The starting design is a nanobody that sits against a thioredoxin domain protein, with CDR1 on a helix, CDR2 spanning that helix and the neighbouring strands, and CDR3 reaching across a strand toward a charged patch.

Target sequence: MKIDIYTTSGCVYCARAKAVLDCLRHPYTVKPVEGEDKKKFMDDLQAQFKIKDSERTFPKIFIDGRLILGFDDLKKEVIRGNIKRA

Starting nanobody: QVQLQESGGGLVQPGGSLRLSCAASGGTLSPGAMSWVRQAPGEGREWVSSILWSGGTTFYADSVKGRFTIARDNVKNTLYLLMDSLKSDDTAVYYCAKEERKGRRGEYAHWGQGTQVTVSS

Predicted starting complex, target first:
């Protein structure tokens, strides 16, 4: 299972998402998005996945190349047993 | 309704190369995400690689990273998987799939019929 987390500076929920995965000892890749790249990143995601304006927030989490959205969605995957302790 | 058809599979020796194609008809592959998923005999389906069609961002399973390349051709409406340094463990039926967002979850909504790849000495 491949987990990629798109993050930005000053993002509290990004830190919390990493902490959840660290607690599970599940590997993940951090992909920072900063400055003007943030708008381009969210515009591309919105076009591709029809995310809502309210969902244009960090983190953005991908599991096996599939968009899961953000921190609350990661927590739901953990609760459902879809992300296993390493 | 988009329909997907894979091709390019075959028998190859270890260390060899193949290029798989996934042609779309009845619709386009843009926008969205496209994936390659494989199934070895007696095994479940295993995700291989994905590409975000518009932005071109790519994702790879650790087992294929550095050996496989996912690519797209918007003009031909076709997804590719370039497979190098093939191993016997890569033997499987390879499917392409188009992801569709349903609320907060991504799901594979359209699947091809598959193409067989056999890596054997």
């Amino acid at each position: 299972m491949k987990i990629d987390i798109y993050t930005t500076s000053g993002c509290v929920y990004c830190a919390r998402a990493k902490a959840v995965l660290d607690c599970l000892r599940h590997p993940y890749t951090v992909k920072p998005v900063e400055g003007e790249d943030k708008k381009k990143f969210m515009d591309d995601l919105q076009a591709q996945f029809k995310i809502k304006d309210s969902e244009r927030t960090f983190p953005k989490i991908f599991i096996d190349g599939r968009l899961i959205l953000g921190f609350d969605d990661l927590k739901k995957e953990v609760i459902r047993g879809n992300i296993k302790r390493a | 309704q988009v329909q997907l058809q894979e091709s390019g599979g075959g028998l190859v020796q270890p260390g060899g190369s193949l290029r798989l194609s996934c042609a779309a008809s009845g619709g386009t592959l843009s926008p969205g995400a496209m994936s390659w998923v494989r199934q070895a005999p007696g095994e479940g389906r295993e995700w291989v690689s994905s590409i975000l069609w518009s932005g071109g961002t790519t994702f790879y399973a650790d087992s294929v990273k550095g050996r496989f390349t996912i690519a797209r051709d918007n003009v031909k409406n076709t997804l590719y998987l370039l497979m190098d340094s093939l191993k016997s463990d890569d033997t499987a039926v390879y499917y392409c799939a188009k992801e569709e967002r349903k609320g907060r979850r991504g799901e594979y909504a359209h699947w091809g019929q598959g193409t067989q790849v056999t890596v054997s000495s």

Numbering is sequential along each chain, not by an antibody scheme. All structures and outcomes here are computed, and none has been tested experimentally.

In round 1, G32A tightens the predicted grip and becomes the incumbent. Like the glycine before it, binder Ala32 only grazes target Gln48, but nearby the binder's Pro31 now meets target Ala47 and its Ser54 hydrogen-bonds to target Asp44. The less flexible alanine may help by settling CDR1.

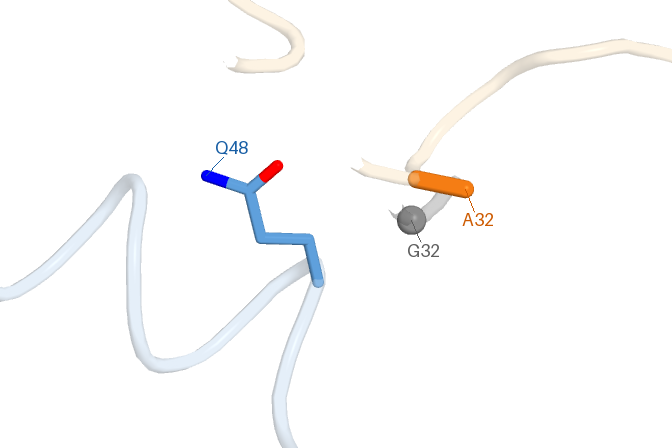
G32A beside target Gln48, with the old side chain gray, the new one orange and target residues blue. In every panel, a dashed line is a polar contact in that particular model; the text counts only contacts that most of the models share.

Checked in silico, R105S looks like a large downgrade in round 2. This CDR3 position keeps its contact with target Ile68 but loses a salt bridge to Glu77, and binder Glu99 loses its hydrogen bond to the target's Leu67 backbone. Serine may be too small to support the loop here.

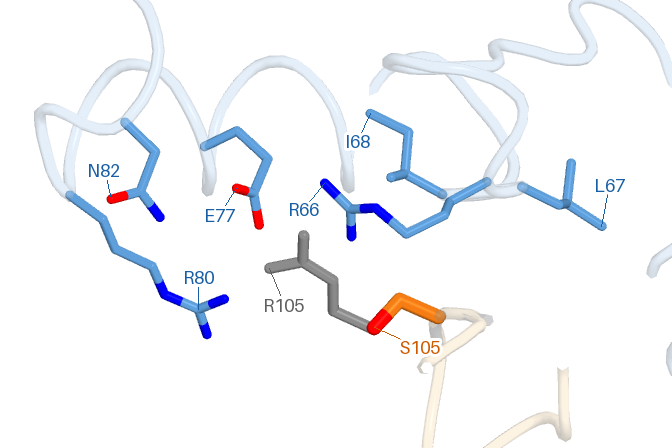
R105S with target Leu67, Ile68, Glu77 and Arg80.

In round 3, S54K/F59R is predicted to weaken binding greatly. In the incumbent, Ser54 bonds to target Asp44 and Phe59 covers target Asp4, Tyr6, Phe62 and Gly65. The variant cannot be placed reliably, so its contacts offer no explanation.

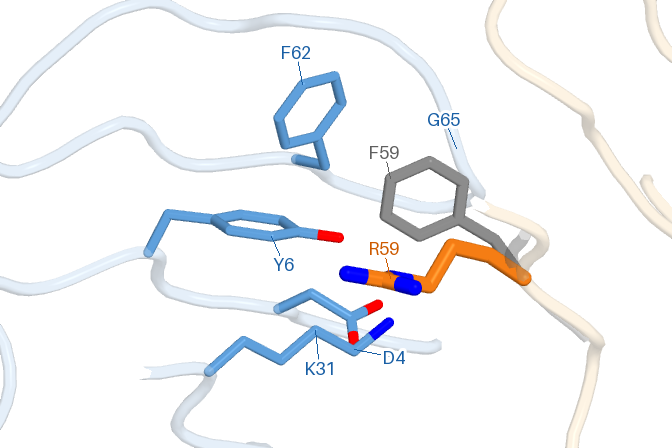
F59R, laid onto the earlier design's pose, with target Asp4, Tyr6, Lys31 and Phe62.

The S50T/T57W variant of round 4 has a tighter modelled grip, and both mutations are carried forward. Binder Thr50 rests on target Gly65, as serine did. Thr57 hardly reached target Tyr6, whereas Trp57 lies against Tyr6, Phe41 and Asp44. The broad indole plausibly suits this partly aromatic surface, although neither CDR2 mutation is tested alone.

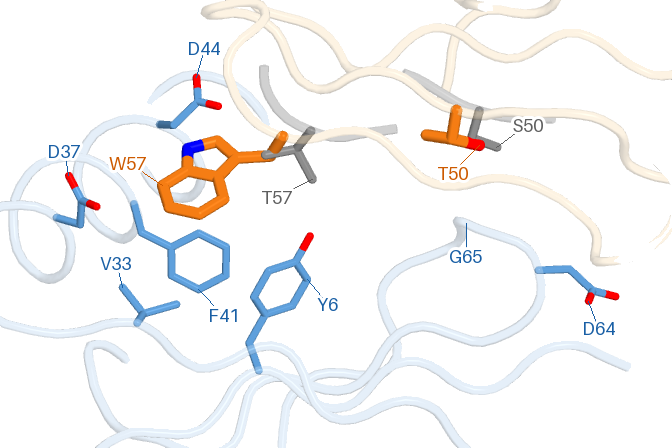
S50T/T57W with target Tyr6, Phe41, Asp44 and Gly65.

Round 5 checks A32Q/T50S in silico, and it looks like a severe downgrade. Binder Gln32 still only brushes target Gln48, while Ser50 retains little contact with target Gly65. The binder's Ala33 and Ser54 also lose backbone hydrogen bonds to the target helix, suggesting that the loops shift.

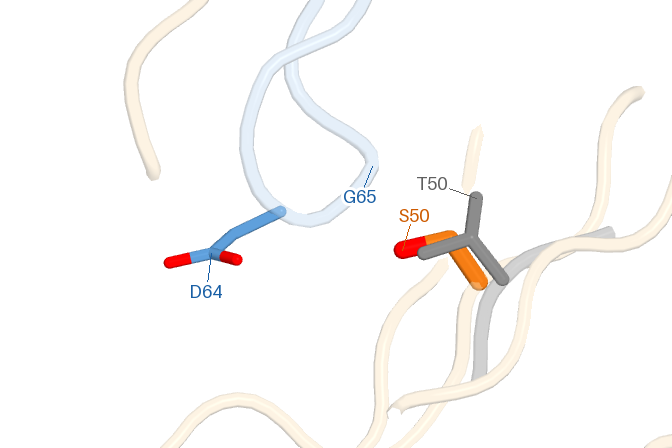
T50S beside target Asp64 and Gly65.

In round 6, A33V/R105Q is predicted to weaken binding sharply. Binder Val33 touches target Gln48 and Phe49 but lacks alanine's backbone hydrogen bond to Gln48. Binder Gln105 trades the salt bridge with target Glu77 for a hydrogen bond and leaves Ile68. Either loss could matter.

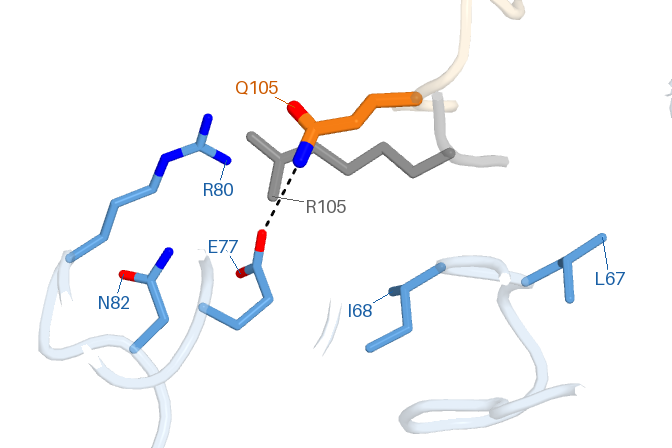
R105Q with target Ile68, Glu77 and Arg80.

With A32R/T50S in round 7, the computed grip is far looser. The binder's Ala32 lay at the edge of target Gln48 and its Thr50 against target Gly65, but no dependable pose emerges for their replacements. As in round 5, added bulk at 32 and the lost methyl at 50 cannot be separated.

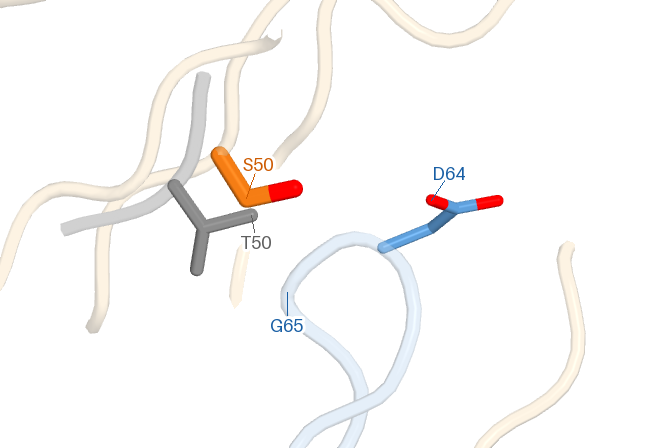
T50S with target Asp64 and Gly65.

Modelled in round 8, G106L/Y108Q looks like a major downgrade. Binder Gly106 was hydrogen-bonded to target Leu67, backbone to backbone; leucine replaces that bond with packing against Phe49, Arg66 and Leu67. Binder Gln108 still touches target Arg66, as tyrosine did. The new packing may be poor compensation for the backbone pairing.

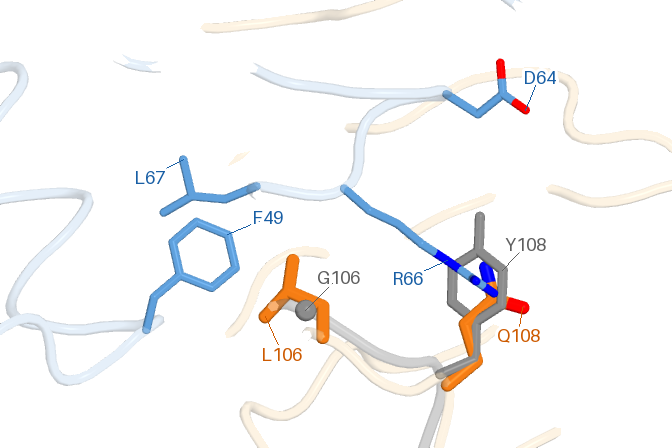
G106L/Y108Q with target Phe49, Asp64, Arg66 and Leu67.

In round 9, L52F/R104K is predicted to weaken binding substantially. Binder Phe52 adds target Leu45 and Phe49 to leucine's contacts, yet binder Ala33 and Ser54 lose their backbone bonds to the helix, perhaps displaced by the ring. Binder Lys104 keeps arginine's salt bridge to target Asp73 but not to Glu55.

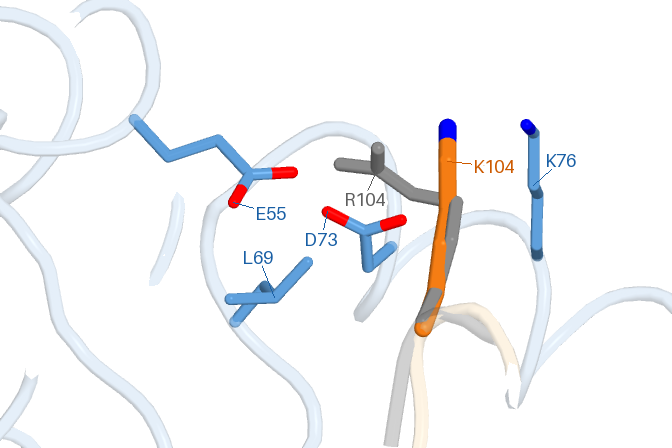
R104K with target Glu55, Leu69, Asp73 and Lys76.

The W57T/G106F variant of round 10 has a looser predicted grip. Binder Thr57 gives up tryptophan's packing around target Tyr6 and Phe41. Binder Phe106 meets target Phe49, Leu67 and Leu69 without glycine's backbone bond. Both changes may contribute.

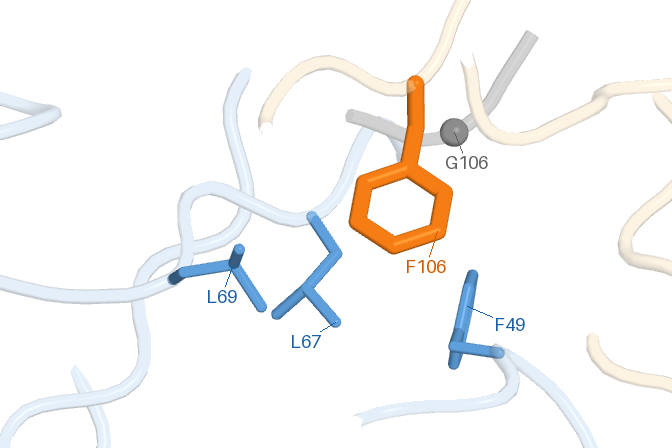
G106F with target Phe49, Leu67 and Leu69.

Checked in silico in round 11, F59N/R105H looks like an upgrade and becomes the incumbent. Binder Asn59 gives up phenylalanine's contacts with target Phe62 and Gly65, stays against Asp4 and Tyr6, and hydrogen-bonds to Tyr6 and Lys31, polar partners suited to an amide. Binder His105 stays on target Ile68, shedding both the Glu77 salt bridge and the like-charge approach to Arg80. That bridge therefore seems dispensable, though the gain belongs to the pair.

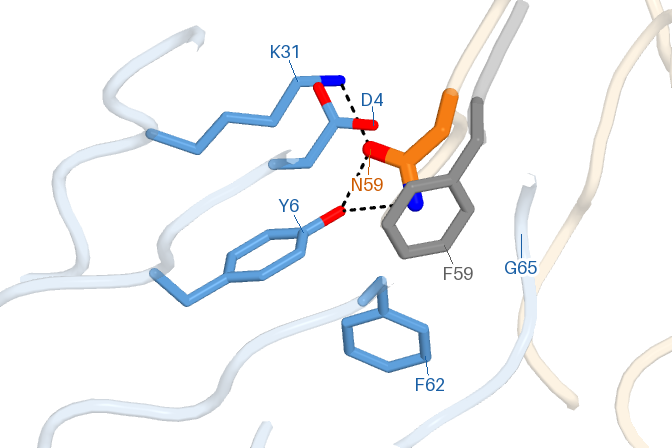
F59N with target Asp4, Tyr6, Lys31 and Phe62.

In round 12, A33Q/G106F is predicted to weaken binding greatly. Binder Gln33 bonds to the target's Gly65 backbone, but alanine's backbone bond to Gln48 is gone. Binder Phe106 gains packing and a backbone bond to target Arg66 while losing the pairing with Leu67. The new bonds apparently cannot replace the old.

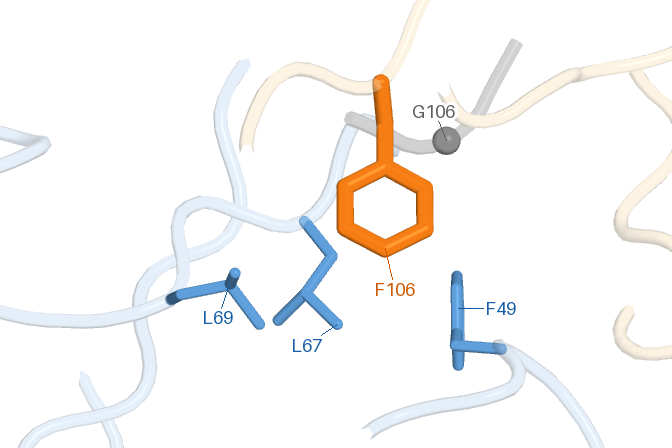
G106F beside target Phe49, Leu67 and Leu69.

With A32L/E99Q in round 13, the modelled grip is looser. Binder Leu32 engages target Gln48 no more than alanine did. Binder Gln99 keeps glutamate's contacts with target Phe49, Arg66 and Leu67 and adds a bond to the Gly65 backbone. These contacts do not explain the decline, although removing a negative charge beside Arg66 might.

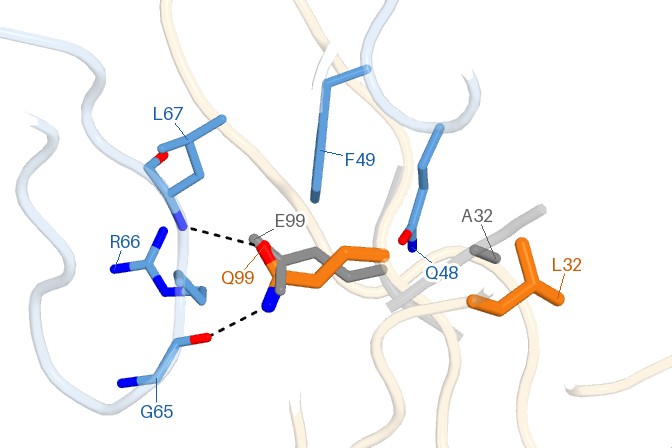
A32L/E99Q with target Gln48, Phe49, Gly65, Arg66 and Leu67.

Round 14 checks A33Q/Y108L in silico; it looks like a wash, and the incumbent stays. Binder Gln33 exchanges alanine's backbone bond and contact with target Phe49 for hydrogen bonds to Gln48 and the Gly65 backbone. Binder Leu108 loses tyrosine's hold on target Asp64 and Arg66. Gains and losses may cancel.

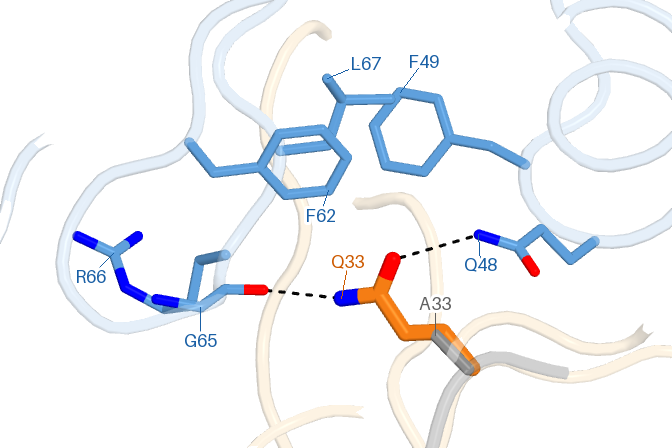
A33Q with target Gln48, Phe49 and Gly65.

In round 15, G106F alone is predicted to weaken binding severely. The ring again meets target Phe49, Leu67 and Leu69 at the cost of the backbone pairing. In CDR2, Leu52 leaves target Phe41 and Phe62, and Ser54 loses its backbone bond to target Asp44. With the mutation isolated, bulk here appears to disturb the fit beyond its own loop.

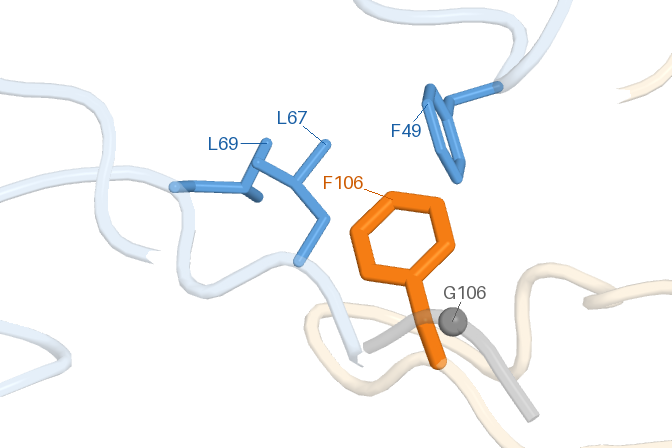
G106F among target Phe49, Leu67 and Leu69.

The G55A/G106F variant of round 16 has a far looser predicted grip. Binder position 55 makes no lasting contact as glycine or alanine, and the other changes repeat those of round 15, so Phe106 probably accounts for the result.

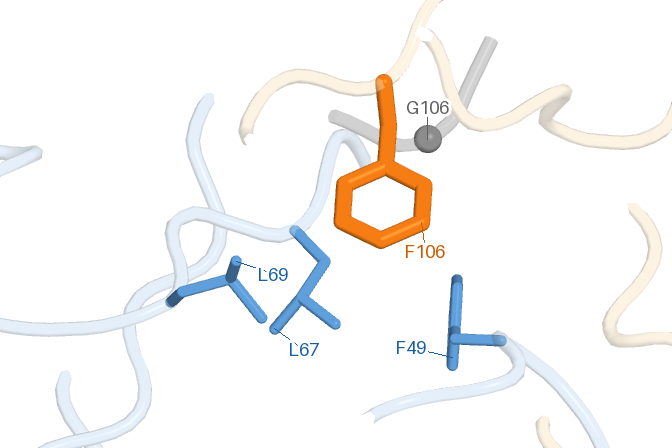
G106F shown with target Phe49, Leu67 and Leu69.

Modelled in round 17, P31S/S54K looks like a large downgrade. Binder Ser31 only skims target Ala47, where proline sat closely. Binder Lys54 loses serine's hydrogen bonds to target Asp44 and finds no steady partner, suggesting that a short hydroxyl suits this site better than a long chain of opposite charge.

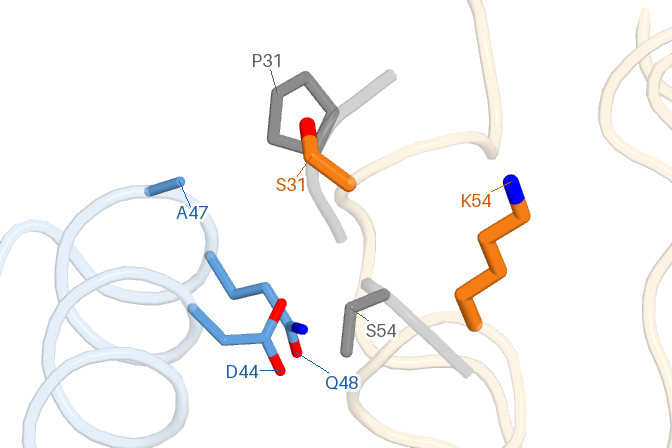
P31S/S54K with target Asp44, Ala47 and Gln48.

The best design is thus the incumbent from round 11, G32A/S50T/T57W/F59N/R105H. Its interface is modelled with confidence, and it is predicted to bind far better than the start.

Final nanobody: QVQLQESGGGLVQPGGSLRLSCAASGGTLSPAAMSWVRQAPGEGREWVSTILWSGGWTNYADSVKGRFTIARDNVKNTLYLLMDSLKSDDTAVYYCAKEERKGRHGEYAHWGQGTQVTVSS

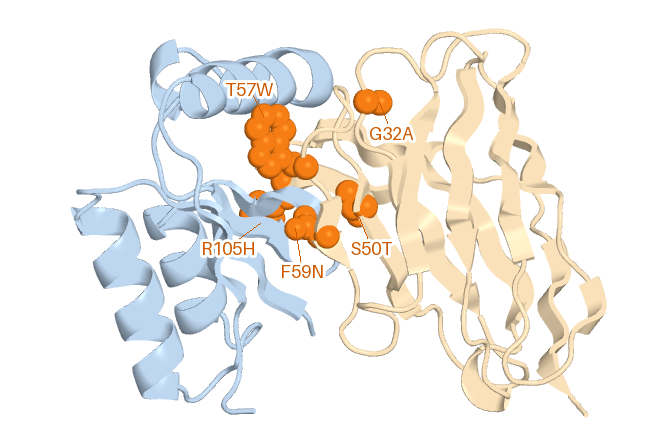
The final complex, with the target pale blue, the binder pale orange and the side chains that differ from the start as orange spheres.

Against this target, the predictions favor a binder that keeps its backbone hydrogen bonds and adds bulk selectively. Along the target helix bearing Asp44, Gln48 and Phe49, they favor compact binder residues, namely Pro31, Ala32, Ala33 and Ser54, with Leu52 and a large aromatic at 57 covering target Phe41. Over the strands, they favor binder Thr50 against target Gly65 and a small amide at 59 for target Tyr6 and Lys31. In CDR3, they favor Glu99 beside target Arg66, Arg104 spanning target Glu55 and Asp73, His105 on target Ile68, and Gly106 paired with the target's Leu67 backbone.

Many of these preferences rest on paired mutations. The clearest things to avoid in the binder are phenylalanine at 106 and serine at 105, each tested alone; long side chains at 32 and lysine at 54 are also suspect. Extra packing that comes at the expense of backbone hydrogen bonds repeatedly accompanies weaker predicted binding.